Substitutions in a minibinder against a HigA family antidote protein

The target, an addiction module antidote protein of the HigA family from Alphaproteobacteria: MRMMADQRDFPPLKPGIFLRDRVLRRPGSRITQEALADALDVSRFTVNQIVNGHRAITADMAVRLAFVLGTSPDLWLDMQKRVDLFEAGRRLAHEMPKLVKLRREEAQPFISGD

The starting binder, 78 residues long: SVADEVQRMFFAINNEEDQLKLGRLILEHEGQADEILTEAFKAIGMPDKDIEFIKEYLYDLMEEARKAQEAAEGGESQ

Folding the sequences together gives this model.
Amino acid sequence: MRMMADQRDFPPLKPGIFLRDRVLRRPGSRITQEALADALDVSRFTVNQIVNGHRAITADMAVRLAFVLGTSPDLWLDMQKRVDLFEAGRRLAHEMPKLVKLRREEAQPFISGD
Amino acid sequence: SVADEVQRMFFAINNEEDQLKLGRLILEHEGQADEILTEAFKAIGMPDKDIEFIKEYLYDLMEEARKAQEAAEGGESQ
């Protein structure tokens, strides 16, 4: 089954939601938002914004999460990158016809008018 | 492959219904789950520590699917 090609309209998993639902709320290993904020040396408000999907994970936060949770920073940034690309694609959908491809196969139709 | 499907579903899922589907997929291949999950993320160059971190979550999804299956069957017994 190769249905993933039709998934571009579904928002990808936000790393903050993954953090909330699967890391902090893991049965038998629960971590409070307050404990996470203390470990990360950030405000509880910052953690709350991230775990509710209202704040993106920055490179700084990815490094902090990696240290605290024992991952690479890339885990968090790769998940955030997928979200950022999806959201940018949706924002730019109406503007894409205005963009010009500079690769050889596309260079003529924009300017020639012929 | 099942490993390719797991990889794609992990990064594409964004709701509880799709998470349960991923859990069921893993459960269907339970006897090979460790190999399948490891293969899924090694294929994209993920470091071992990230793979082990994600596997905890994926085993949780499998267990949730197992409990849902058992509840459906167990509702007929004492």

The site on the target combines hydrophobic helix residues (F18, V23, L69, L75, W76, M79) with charged ones (R20, D21, R22, D78, R82) and loop segments at P11 to K14, R26 to P27 and G70 to S72. All structures and binding outcomes here are computed, not measured. Each trial makes substitutions in the working design, the best binder so far, and is compared with it.

The first trial is F10Y+Y57H. Binder F10 in helix 1 and Y57 in helix 4 both rest on target F18, and Y57 also meets target R22. Is predicted binding worse or better? Worse. Y10 lies against target M79 instead of F18, while H57 keeps the old partners, adds target V23 and hydrogen bonds to the R22 backbone. Both rings are more polar, which may suit F18 poorly, but their effects cannot be separated.

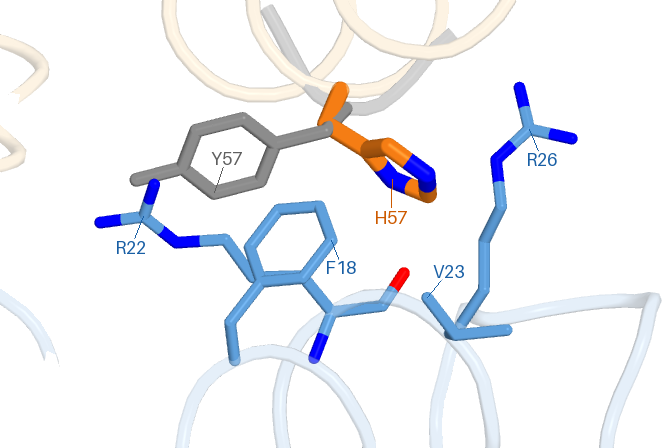
Y57H beside target F18, R22, V23 and R26, with the old side chain gray, the new one orange and target residues blue. Each close-up shows one of several predicted models, with close polar atoms joined by dashes; the discussion ignores those that don't recur across predictions.

Binder E5 has no steady contact, F11 leans on target R82, and D50 hydrogen bonds to target S72 and touches L75. Is the E5H+F11G+D50N variant predicted to bind more tightly? No, much more weakly. H5 stays free and N50 keeps the hydrogen bonds. G11 makes a backbone hydrogen bond with target L13 but has no side chain to offer R82, one plausible cost.

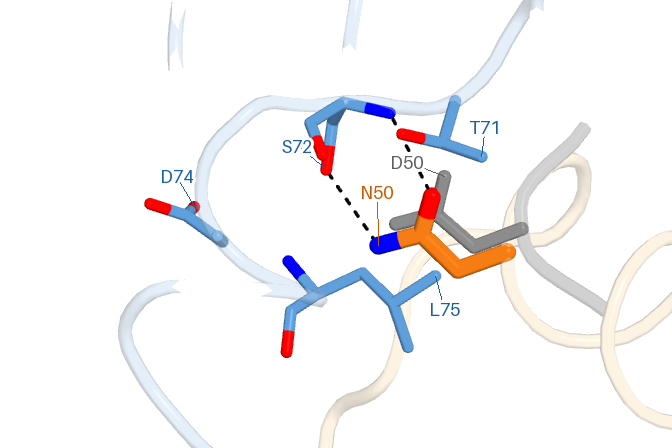
D50N with target T71, S72, D74 and L75.

Binder F10 touches target F18, Q19 in helix 2 hydrogen bonds to target R22, and F53 in helix 4 nestles among target F18, V23, L69, T71, L75 and W76. Will the target be bound less tightly after F10M+Q19M+F53L? Yes, far less tightly by prediction, and the binder cannot be placed reliably. Leucine may underfill the space around F53, though another ring and a polar side chain go with it.

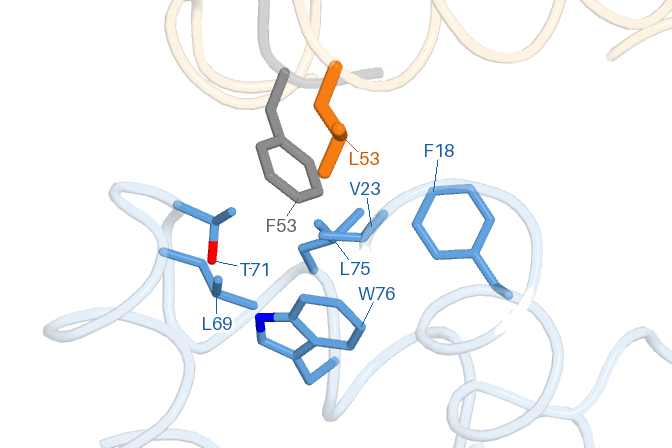
F53L with target F18, V23, L69, T71, L75 and W76.

In helix 4, binder K49 hydrogen bonds to the target's T71 backbone, and D50 to both the backbone and side chain of target S72. What consequence does K49E+D50S have? Predicted binding becomes much weaker, with no trustworthy arrangement of the complex. Serine may be too short to replace aspartate, but the charge reversal next door clouds that inference.

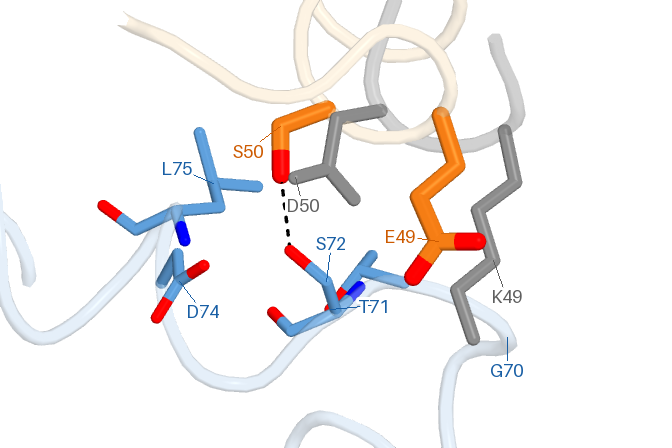
K49E+D50S with target G70, T71, S72 and L75.

Binder F53 occupies the hydrophobic patch around target F18 and W76, and E64 forms a salt bridge with target R22. Would F53I+E64F make the modelled binder worse or better? Much worse, and its position becomes uncertain. Isoleucine lacks the ring's broad face and phenylalanine cannot form a salt bridge, so either could be responsible.

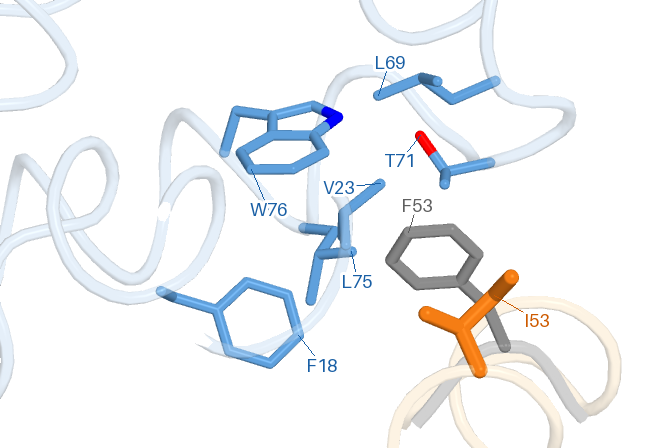
F53I with target F18, V23, L69, T71, L75 and W76.

Binder P47, in a loop, only grazes target S72, while F53 sits in the hydrophobic patch. Is predicted binding worse or better with P47A+F53I? Worse. The binder shifts, A47 makes no steady contact, and I53 merely brushes target F18, V23, L69 and T71. Binder Q19 and E64 lose their bonds to target R22. Poorer filling at 53 is the likelier cause, since P47 offered little contact.

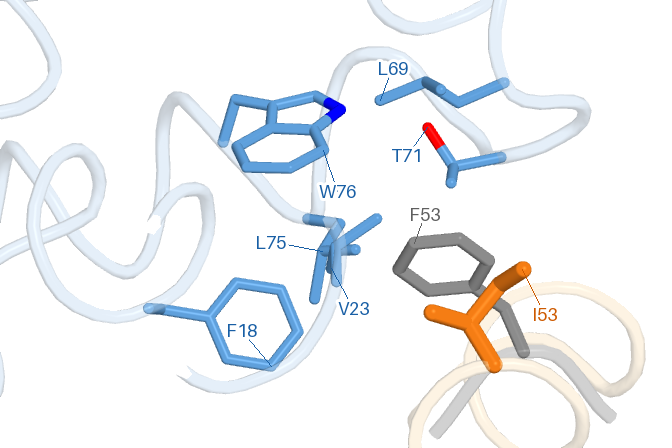
F53I among target F18, V23, L69, T71, L75 and W76.

P47S changes only that loop proline at the edge of target S72. Is this variant expected to bind more tightly? No, binding is essentially unchanged, and the substitution is not kept. S47 has no lasting contact, and binder K49 now touches target G70. The proline seems dispensable, which points further toward F53I in the previous trial.

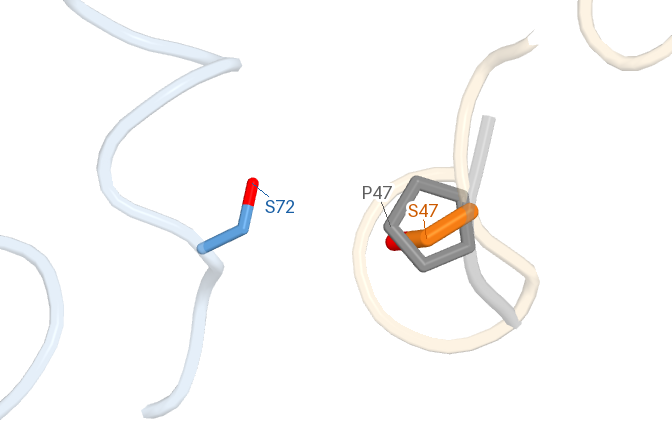
P47S near target S72.

Binder F10 lies on target F18, and D60 in helix 4 forms a salt bridge with target R26. Will the target be bound less tightly after F10E+D60N? Yes, the prediction is far weaker and gives no dependable placement. Putting a charge beside a hydrophobic ring and removing one beside an arginine could each do harm.

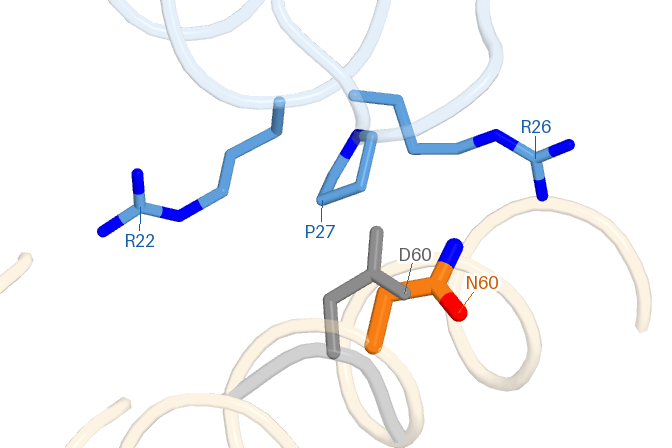
D60N with target R22, R26 and P27.

F10L alone replaces the binder ring resting on target F18. What consequence does it have for predicted binding? Essentially none, and F10 is retained. L10 makes no steady contact, and binder F53 loses touch with target L69. The ring at 10 therefore seems unnecessary, at least when its replacement is hydrophobic.

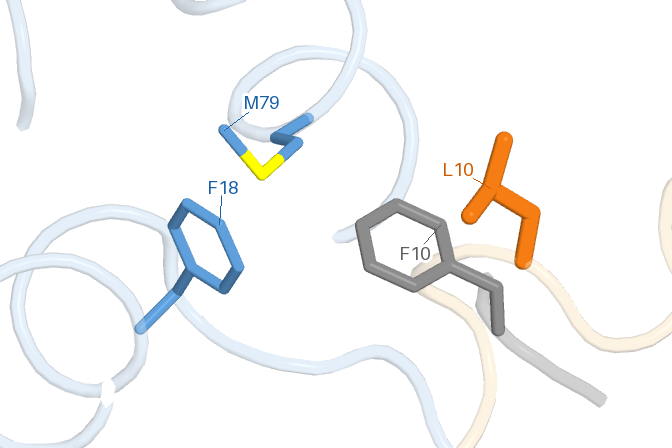
F10L near target F18 and M79.

Binder M9 has no steady contact, loop residue I13 skims target P12 and L13, and K49 lies against target T71 and S72. Would M9I+I13S+K49E make the modelled binder worse or better? Better, and this becomes the working design. I9 stays free, S13 skims target L13, and E49 hydrogen bonds to the target's S72 backbone instead of T71's. Binder F10 gains target L13, and binder N14, already bonded to the target's P11 backbone, adds those of P12 and K14. Closer fit along this loop may explain the gain, though no single substitution can be credited. Since E49 is tolerated here, D50S looks the likelier problem in K49E+D50S.

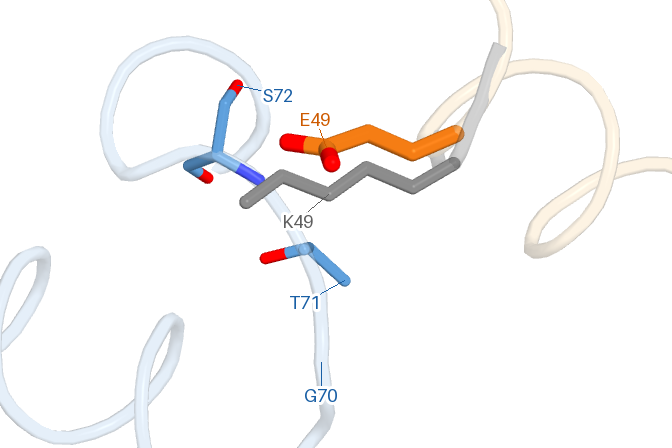
K49E with target G70, T71 and S72.

Binder F11 now pairs with the backbone of target L13 while leaning on R82. Binder A12 lightly touches the target's F10, P11 and L13, and D60 pairs with target R26. Is predicted binding worse or better with F11T+A12K+D60P? Far worse, with no reliable binding position. A ring and a salt bridge are removed, a long charged side chain is added, and proline may disrupt helix 4; any of these could matter.

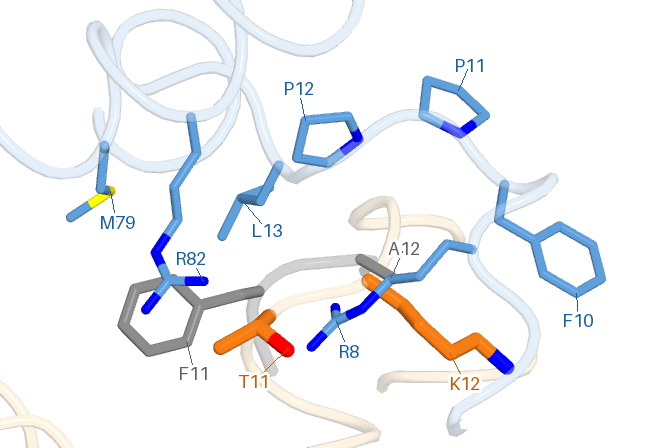
F11T+A12K with target F10, P11, P12, L13 and R82.

Binder F10 contacts target L13 and F18, and L61 in helix 4 rests on target R22. Does the F10Q+L61T variant bind more tightly in the model? No, much more weakly. Q10 hydrogen bonds to target R22, which T61 hardly reaches. Binder N14 trades all its bonds to the target's loop backbone for one to D21. The new polar contacts apparently fail to replace the hydrophobic packing and the hold on the loop.

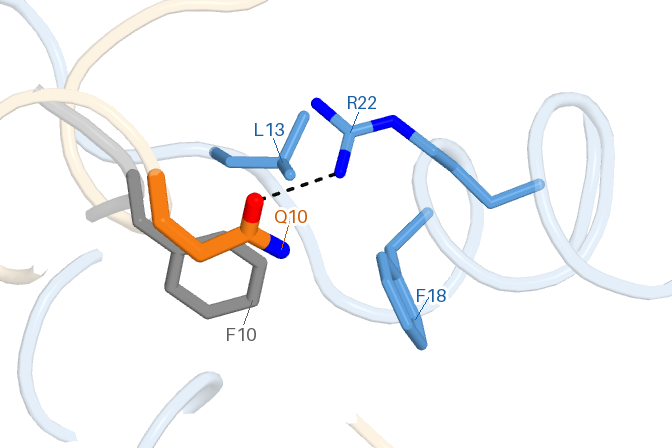
F10Q with target L13, F18 and R22.

Binder M46, in a loop, just reaches target L75, and E49 hydrogen bonds to the target's S72 backbone. Will the target be bound less tightly after M46Y+E49K? No, more tightly according to the prediction, and both substitutions are carried forward. Y46 lies against target L75 and D78 and hydrogen bonds to D78, while the restored K49 rests on target T71 and S72. Tyrosine plausibly helps by offering a ring to the leucine and a hydroxyl to the aspartate, although it is not tested alone.

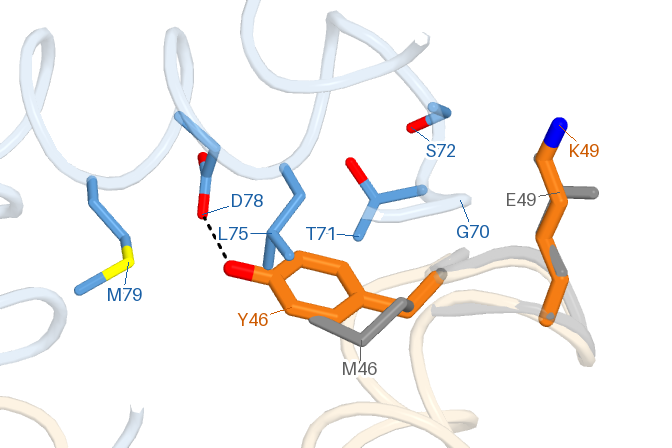
M46Y+E49K with target T71, S72, L75 and D78.

Binder R8 has no steady partner, whereas Y46 spans target L75 and D78. What consequence does R8E+Y46H have? Predicted binding becomes much weaker. E8 remains free, and H46 keeps target L75 but loses D78. Histidine is probably too short to reach the aspartate, though the charge reversal at 8 may contribute.

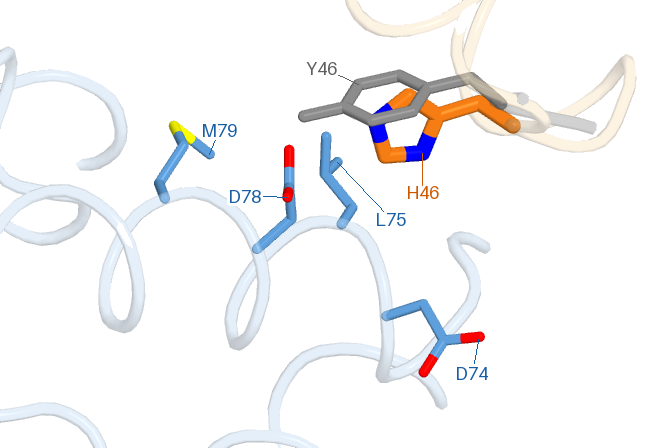
Y46H with target D74, L75, D78 and M79.

Binder F11 lays its ring on target R82 and hydrogen bonds through its backbone to target L13. Would F11V make the modelled binder worse or better? Far worse. V11 keeps the backbone bond but loses R82, and binder Y46 parts from target D78. This single substitution suggests that a large ring is needed against the arginine, consistent with the variants carrying glycine or threonine here.

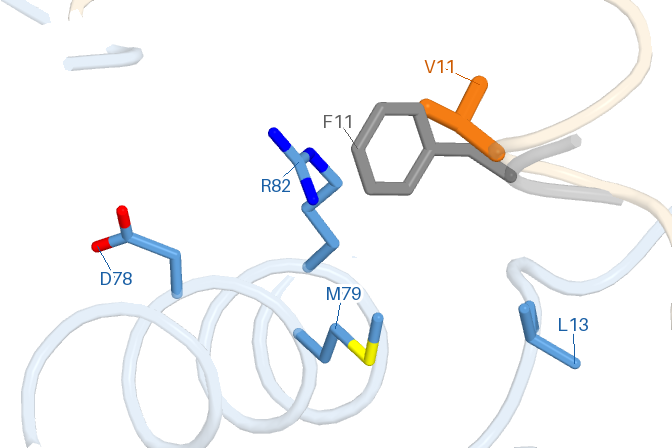
F11V with target L13, D78, M79 and R82.

Binder Q19 at this point hydrogen bonds to target D21 and R22. Is predicted binding worse or better with Q19K? Better, and it joins the working design. K19 forms a salt bridge with target D21, which apparently outweighs the nearby positive charge of target R20. Contacts also shift elsewhere: binder F10 gains target M79, and F53 gains target R22 while losing L75.

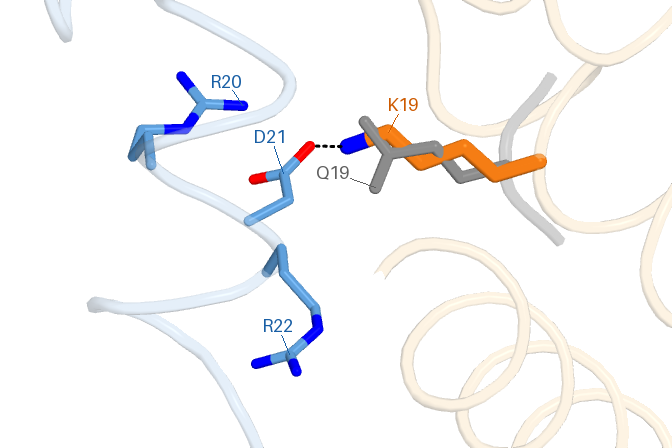
Q19K with target R20, D21 and R22.

Binder F10 touches target L13, F18 and M79, S13 grazes target L13, and E56 in helix 4 forms salt bridges with target R22 and R26. Is the F10H+S13A+E56K variant predicted to bind more tightly? No, binding is weaker. H10 keeps only target F18, and A13 still grazes L13. K56 lies against both arginines without the salt bridges, its charge close to R22. Repulsion and reduced hydrophobic contact are both plausible causes.

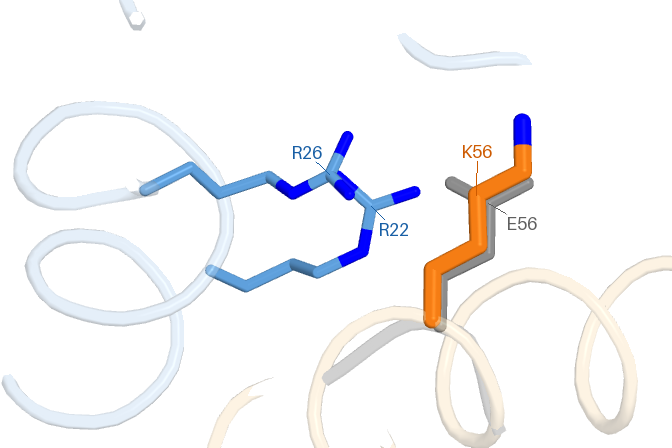
E56K with target R22 and R26.

Binder S13 has only a glancing contact with target L13. Will the target be bound less tightly after S13V? No, about equally tightly in the model, so serine stays. V13 settles against target L13, but binder N14 loses that contact and its bonds to the target's P12 and K14 backbones. The gain and losses may cancel.

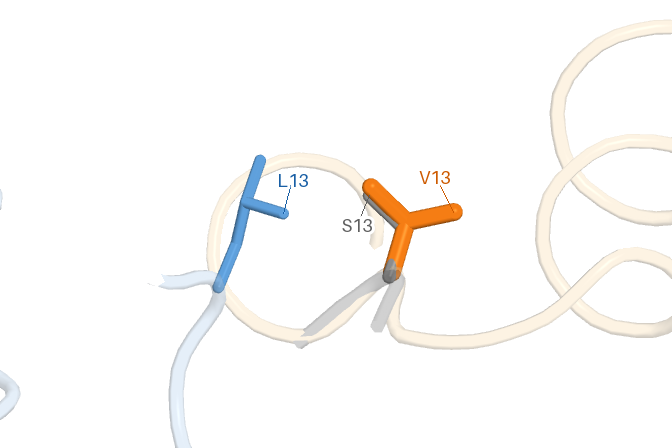
S13V beside target L13.

The best design carries M9I+I13S+Q19K+M46Y. It is predicted to bind far better than the starting binder, and its interface is modelled with confidence.

Its sequence: SVADEVQRIFFASNNEEDKLKLGRLILEHEGQADEILTEAFKAIGYPDKDIEFIKEYLYDLMEEARKAQEAAEGGESQ

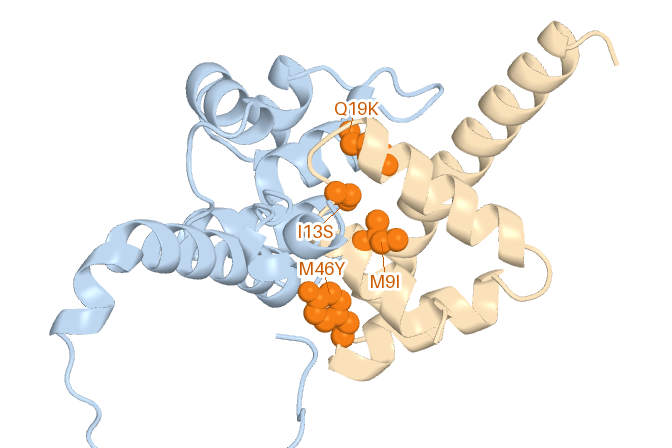
The whole final complex, with the target pale blue, the binder pale orange and side chains that differ from the start shown as orange spheres.

The predictions favor aromatic residues at three binder positions: F11 against target R82, F53 on the patch around target F18, L69 and W76, and Y46 reaching target L75 and D78. Binder position 10 appears to need hydrophobic character, with leucine about as good as phenylalanine where tested. Around these, they favor K19 opposite target D21, acidic E56 and D60 facing the target's R22 and R26 region, D50 hydrogen bonded to target S72, and N14 holding the target backbone from P11 to K14. Binder positions 13, 47 and 49 look more tolerant.

The changes to avoid are smaller side chains at binder positions 11, 46 and 53, polar ones at 10, and loss of the acids at 50, 56 and 60. Of these preferences, only F11 and K19 are established by single substitutions; the others are inferred from combined changes and modelled contacts.